Editing a minibinder against a PepSY domain-containing protein

The target is a PepSY domain-containing protein from the Rhizobium/Agrobacterium group. Its site is an alanine-rich helix face, bordered by charged side chains and by neighbouring loop and strand residues.

Target sequence: MFKTALAGALTLAALSSLALSSPALADDDNAACTKEPKAKWMTTEAISAKAVAAGYKDVKKVKVEGTCYEVYAKTAKNERAEVVMNPMTGDVVKVETSE

Starting binder, 90 residues: QSEEEARRAINSFVDAVAEILKEEEKGGVSPDTVESLKNILILIFSETGNEEAVKSAWSRIREKAKAAGLDIKVFEEKEKELIEKAKESQ

Folding the sequences together gives this model.
């Protein structure tokens, strides 16, 4: 009777959260920046330096966004900017600014 | 493990900066650029807690700027600020 506690099928309930795999899956159709695996990407510290070289300042944070880095920084005019960069090359792909 | 990640992060940052410094025009890197680089190292320190590695990294950057013929006075000023900021975190 006490072995029914091993029906800790609750361990399998954690597996049902695998439905999350779809949102994090890198789809080739969504390869905005690179198809290279993250193990080959430059570090967030290196990409931050590249953002400064591109004329951005006050780097606060770098996030992974799909196949890209998203660098949170400021423009030379002190506008907040989300700088989308290729993690393999450091090229700026897109910039969204807000005031 | 975390020290290995910190060393890799710092080395790749220093390498990226060295590339930037080689591409700068004679006359130096702007003070705003040097300030921004210093602030990235401060961010790295806050994430890793390795004060000596961060101070060593800035010294390496200063020496690379000197080797490139850049005016290093702004780097020396920012170095003092970096050291003071790192001590405040302790």
């Amino acid at each position: 009777m006490f072995k029914t506690a091993l029906a800790g099928a609750l361990t399998l309930a954690a597996l049902s959260s695998l439905a999350l795999s779809s949102p994090a899956l890198a789809d080739d159709d969504n390869a905005a920046c690179t198809k290279e695996p993250k193990a080959k990407w430059m570090t967030t510290e290196a990409i931050s330096a590249k953002a400064v070289a591109a004329g951005y300042k006050d780097v606060k944070k770098v996030k992974v966004e799909g196949t890209c880095y998203e660098v949170y920084a400021k423009t030379a005019k002190n506008e907040r900017a989300e700088v989308v960069m290729n993690p393999m090359t450091g090229d700026v792909v897109k910039v969204e600014t807000s005031e | 493990q975390s020290e290995e990640e910190a060393r890799r992060a710092i080395n790749s940052f220093v390498d990226a900066v060295a590339e930037i410094l080689k591409e700068e025009e004679k006359g130096g890197v702007s003070p705003d650029t040097v300030e921004s680089l210093k602030n990235i190292l401060i961010l790295i320190f806050s994430e890793t807690g390795n004060e000596e590695a961060v101070k060593s990294a800035w010294s390496r950057i200063r020496e690379k700027a000197k080797a490139a013929g850049l005016d290093i006075k702004v780097f020396e000023e920012k170095e003092k600020e970096l050291i003071e900021k790192a001590k405040e975190s302790q």

The binder's first two helices meet the target from around Thr43 to Lys60. Every structure and outcome here is computed, with none measured in the laboratory. Each design is made from the best one so far, called the working design, and compared with it.

1. L70V shortens a binder loop leucine that has no lasting contact with the target. Is binding lost? Yes, predicted binding declines sharply, and the binder can no longer be placed reliably. Target contacts do not explain this, though Leu70 may support the binder's own fold.

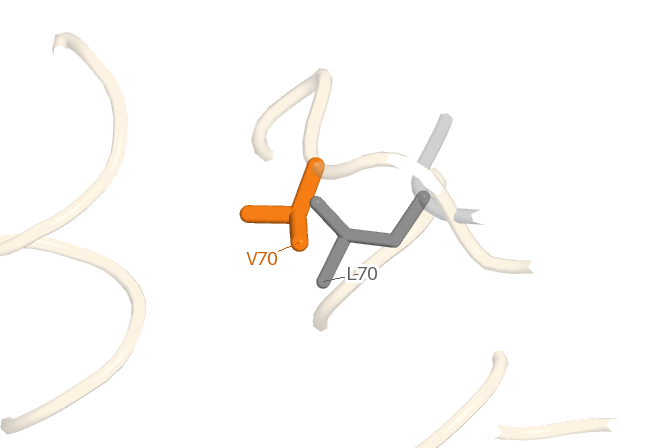
L70V, with the old side chain gray and the new orange; target residues, blue in close-ups, are too distant to appear. Here and below, any dashes link polar atoms that lie close in one sampled model; the description keeps to bonds found in a majority of the models.

2. Binder Ser36, on helix 2, rests against target Val52 and Lys57. With S36M, does the binder become less sticky? Yes, it is predicted to be far less sticky. No dependable arrangement emerges, perhaps because a long, nonpolar methionine fits poorly where a compact, polar residue sat.

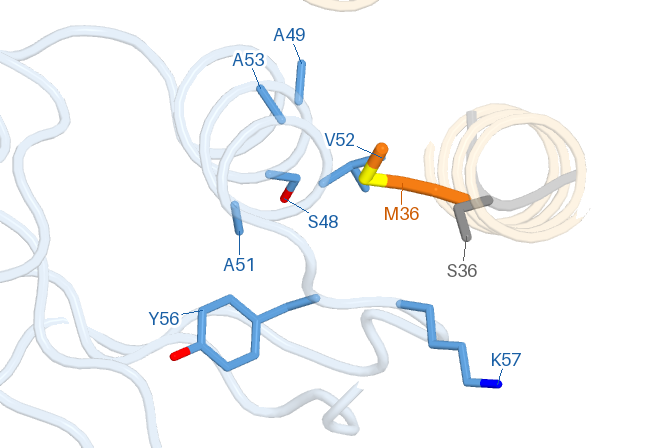
S36M overlaid on the earlier pose, near target Val52, Tyr56 and Lys57.

3. A9S adds a hydroxyl to binder Ala9, which touches target Glu45 from helix 1. Does it strengthen the hold? No, modelled binding gets weaker. Serine still touches Glu45, so the cost may lie in its lower helix propensity or in partly burying a polar group.

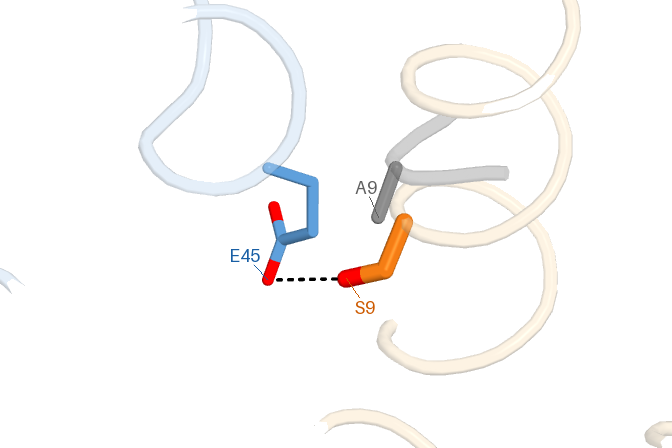
A9S beside target Glu45.

4. Binder Phe13, on helix 1, lies against target Glu45 and Ala49. Is binding lost with F13W? Yes, the prediction falls steeply, leaving the new contacts uncertain. Tryptophan's larger double ring probably cannot copy the fit of phenylalanine.

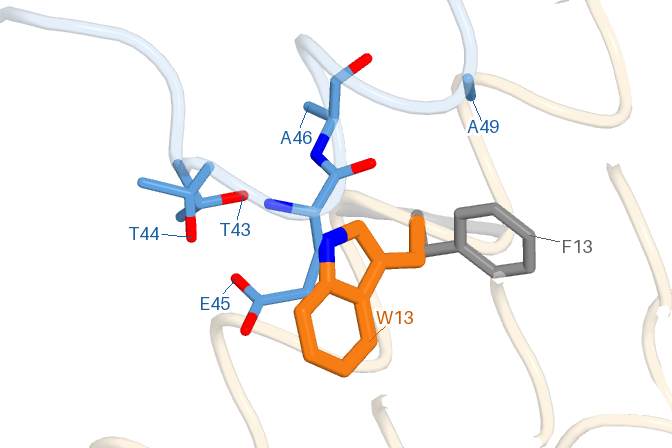
F13W on the earlier pose, near target Glu45, Ala46 and Ala49.

5. Binder Glu19, on helix 1, forms a salt bridge with target Lys50. Does E19D make the binder less sticky? Yes, it is expected to be less sticky. Aspartate keeps the charge but only grazes Lys50, apparently being one carbon too short to hold the bridge.

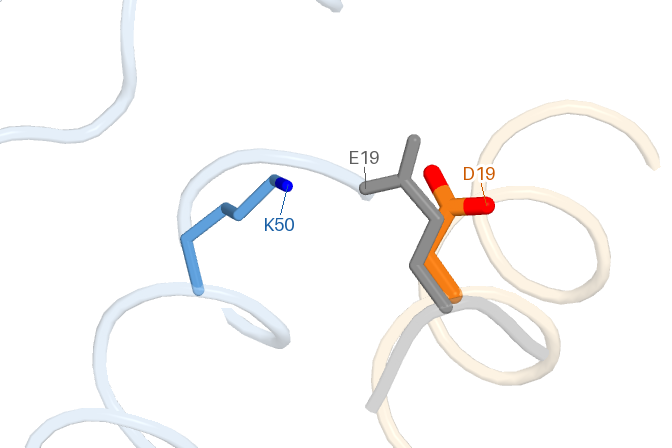
E19D beside target Lys50.

6. Binder Ile20, on helix 1, covers target Ala49 and Ala53. Does I20S tighten the grip? No, predicted binding gets much weaker, with no clear docking position. Small, polar serine likely leaves the two alanine methyl groups without a hydrophobic partner.

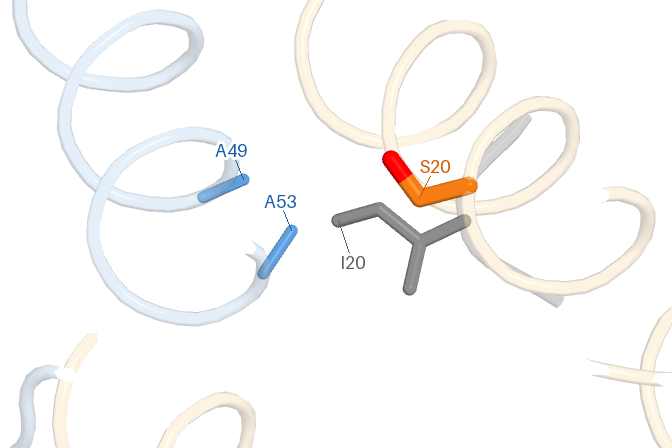
I20S on the earlier pose, with target Ala49 and Ala53.

7. S36A removes the hydroxyl from binder Ser36, next to target Val52 and Lys57. Is binding lost? Yes, computed binding drops greatly, and the complex becomes uncertain. Since small alanine and long methionine both fare badly, lost polarity is a likelier common cause than size.

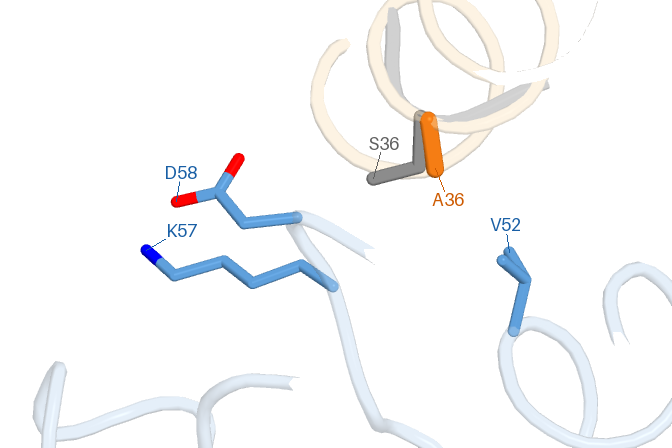
S36A on the earlier pose, with target Val52, Lys57 and Asp58.

8. Binder Glu47, on helix 2, sits near another negative charge, target Glu45. With the neutral replacement E47M, is the binder less sticky? Yes, far less in the prediction, and its placement is unreliable. Removing a repulsion ought to help, so the contacts offer no explanation.

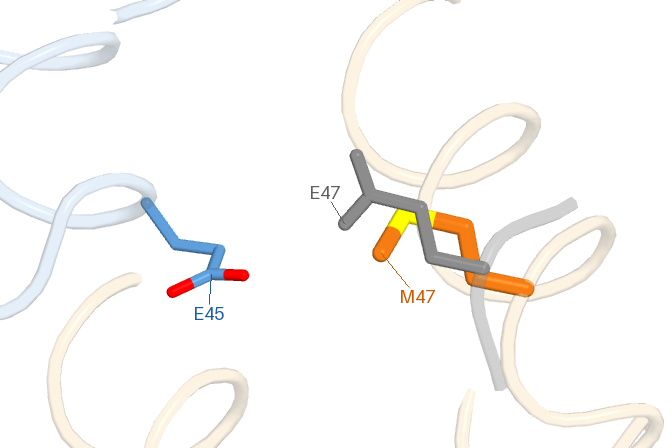
E47M on the earlier pose, beside target Glu45.

9. F13I puts a branched side chain in place of the binder ring that meets target Glu45 and Ala49. Does it strengthen the hold? No, modelled binding is far weaker, without trustworthy contacts. Taken with tryptophan, this suggests that phenylalanine's shape matters beyond its hydrophobicity.

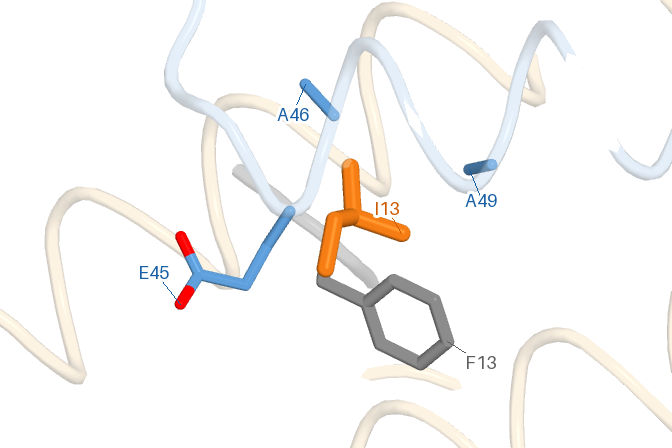
F13I with target Glu45, Ala46 and Ala49.

10. I20K brings a charge to where binder Ile20 covers target Ala49 and Ala53. Is binding lost? Yes, the predicted loss is large, and no convincing complex forms. Like serine, lysine probably suits this nonpolar patch poorly.

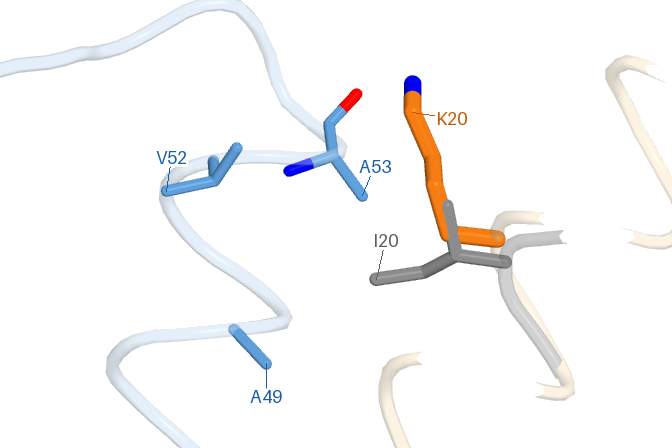
I20K on the earlier pose, with target Ala49, Val52 and Ala53.

11. Binder Ala16, on helix 1, meets target Ala46. Does A16L leave the binder less sticky? Yes, it is computed to be much less sticky, with its position unresolved. Facing alanines let helices approach closely, and leucine may wedge them apart.

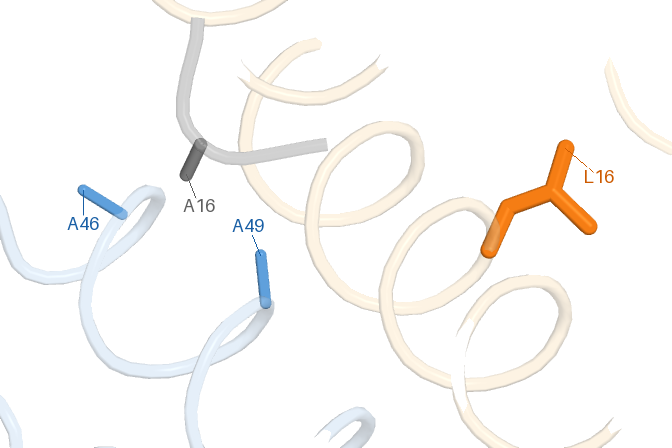
A16L on the earlier pose, with target Ala46 and Ala49.

12. Binder Leu43, on helix 2, only brushes target Val59 and Lys60. Does the larger side chain of L43F improve the hold? No, predicted binding weakens greatly. The ring's contacts cannot be assigned, but it may be too bulky or rigid for this edge.

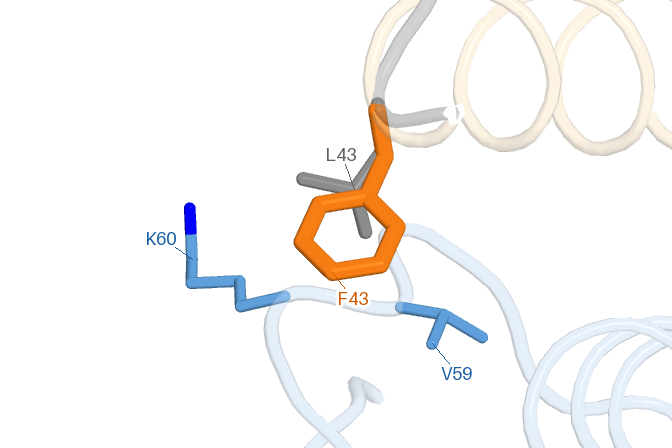
L43F on the earlier pose, with target Val59 and Lys60.

13. E25A, on binder helix 1, comes with N50E, in a binder loop. Neither original residue keeps in contact with the target. Is binding lost? No, it is predicted to improve, and this becomes the working design. The new residues make no lasting target contact either, so the effect may come through the binder's fold. Neither edit can be credited alone.

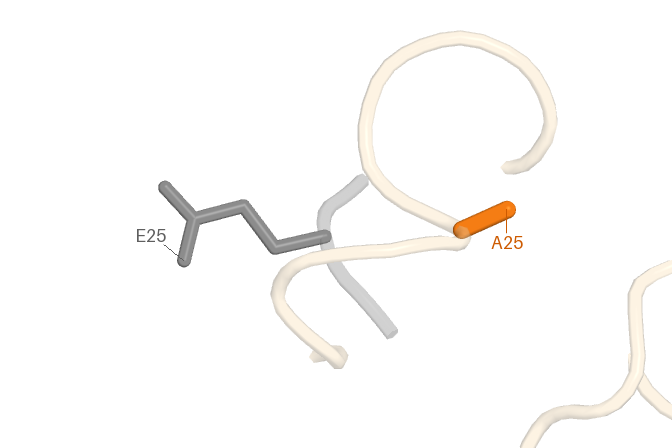
E25A, with the earlier binder overlaid on the variant's pose and no target residue in range.

14. S12E changes binder Ser12 on helix 1, which touches and hydrogen-bonds to target Thr43, while S89L changes a helix 4 serine outside the interface. Is the binder less sticky? Yes, predicted binding declines. Glu12 keeps both interactions and Leu89 gains none. Repulsion from target Glu45 is possible, but the two edits cannot be separated.

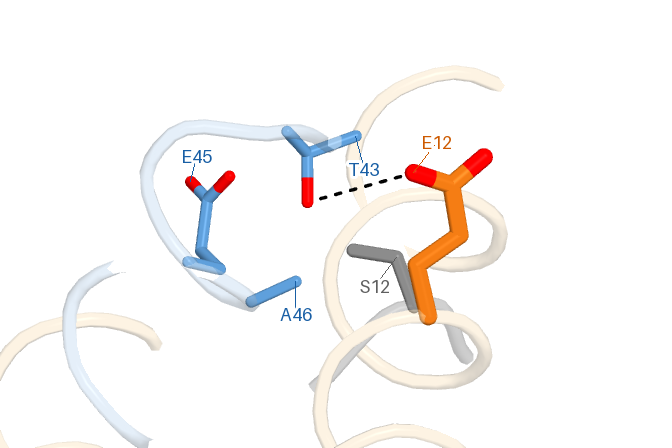
S12E with target Thr43, Glu45 and Ala46.

15. Binder Ala18, on helix 1, has no regular partner on the target. Does A18E strengthen the hold? No, computed binding gets far weaker, and the docking becomes doubtful. Interface contacts do not account for this; the charge might disturb the binder's own packing.

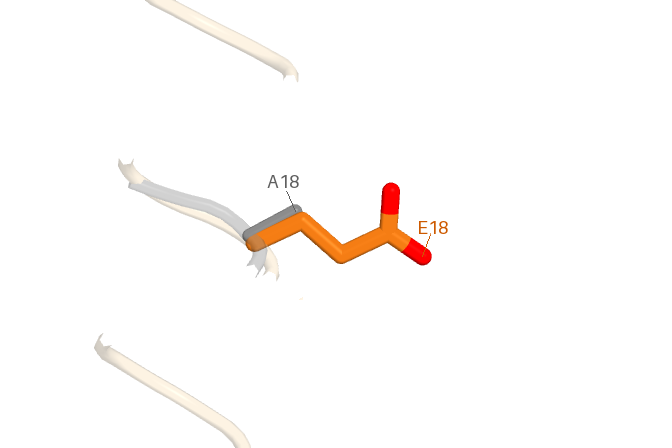
A18E on the earlier pose, with no target residue in range.

16. I20T and S36N come together, where binder Ile20 covers target Ala49 and Ala53 and binder Ser36 touches target Val52. Is binding lost? Yes, heavily in the prediction, with no settled arrangement. Threonine would fit the pattern of polar residues faring badly at position 20, but this pair alone cannot assign the blame.

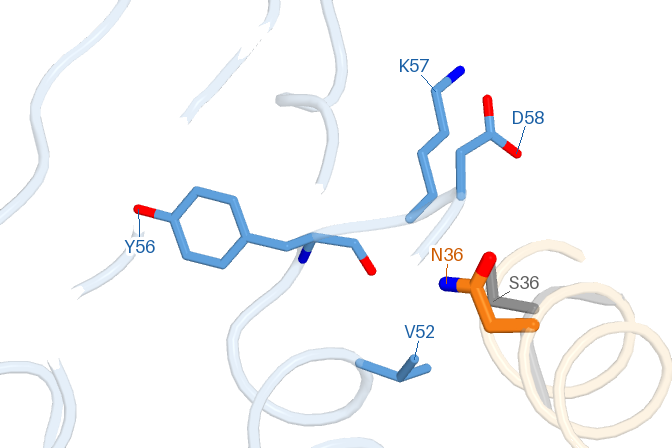
S36N on the earlier pose, near target Val52, Tyr56 and Lys57.

17. Binder Ile40, on helix 2, leans on target Ser48 and Val59. With I40V, does the binder become less sticky? No, it is predicted to be stickier, and the edit joins the working design. Valine keeps both partners, and binder Leu43 now settles against Val59. Trimming one carbon may let the helix seat more closely.

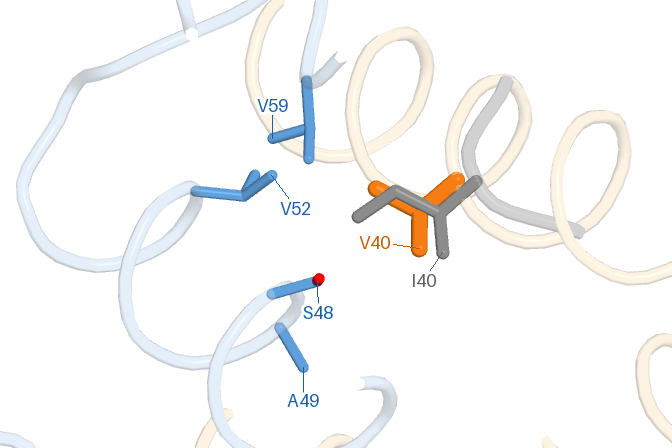
I40V with target Ser48, Ala49, Val52 and Val59.

18. A9S is paired with L37I. Binder Ala9 touches target Glu45, and binder Leu37, on helix 2, contacts target Ala49 and Val52. Does the pair strengthen the hold? No, modelled binding is much weaker, and the interface is ill defined. A9S was already unfavorable alone, and isoleucine's branch near the backbone may add a packing cost, though L37I is untested by itself.

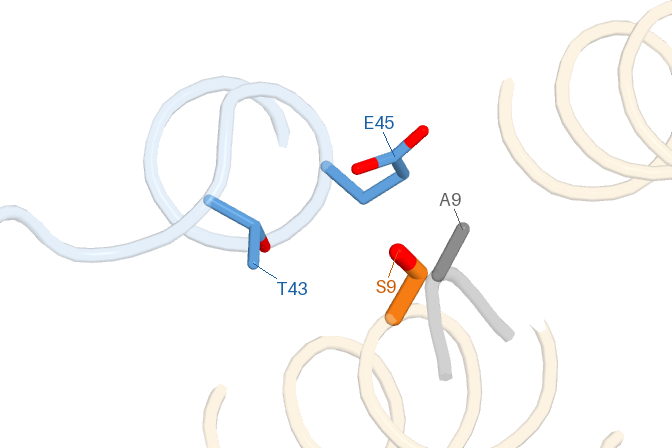
A9S with target Thr43 and Glu45.

19. S36N now comes alone, where binder Ser36 rests against target Val52 and Lys57. Is binding lost? No, predicted binding improves, and the working design takes the edit. Asparagine keeps the same partners, so the contacts give no clear cause, but it may fill the space better while staying polar. This points toward I20T as the trouble in design 16, although position 40 has also changed since then.

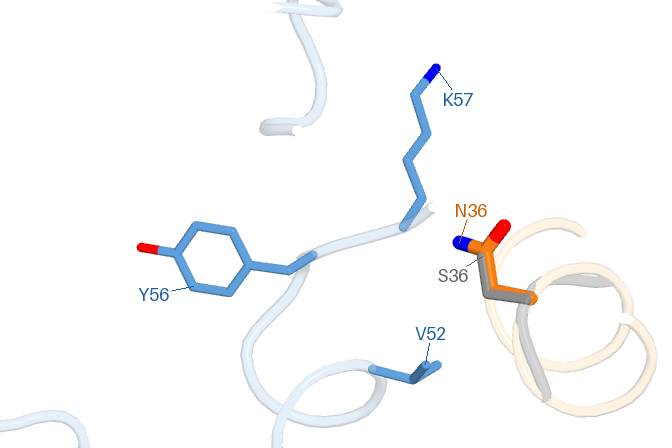
S36N with target Val52, Tyr56 and Lys57.

The best design overall is design 19, which carries E25A, S36N, I40V and N50E and is predicted to bind far better than the start, with a confidently modelled interface.

Final sequence: QSEEEARRAINSFVDAVAEILKEEAKGGVSPDTVENLKNVLILIFSETGEEEAVKSAWSRIREKAKAAGLDIKVFEEKEKELIEKAKESQ

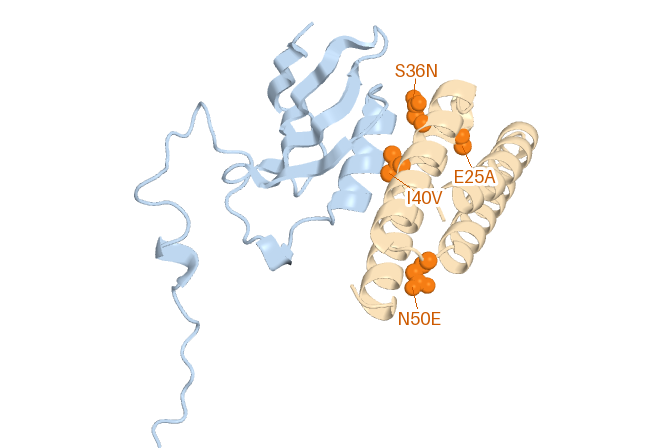
The final complex, with the target pale blue, the binder pale orange and the changed side chains as orange spheres.

So what does this target want from a binder? The predictions favor closely fitted nonpolar side chains over its helix. On binder helix 1, that means small Ala9 and Ala16 against target Glu45 and Ala46, Phe13 across Glu45 and Ala49, and Ile20 over Ala49 and Ala53. On helix 2, it means Leu37 against target Ala49 and Val52, compact Val40 against Ser48 and Val59, and Leu43 against Val59 and Lys60. Binder Ile44 also meets target Glu45 but is never varied.

Around these, the predictions favor polar residues: binder Ser12 hydrogen-bonding to target Thr43, Glu19 long enough to reach target Lys50, and Asn36 beside target Val52 and Lys57. They disfavor extra bulk at binder positions 16 and 43, a different shape at 13, polar residues at 9 and 20, and nonpolar ones at 36. They also favor keeping binder Ala18, Glu47 and Leu70, whose value the target contacts alone would not reveal.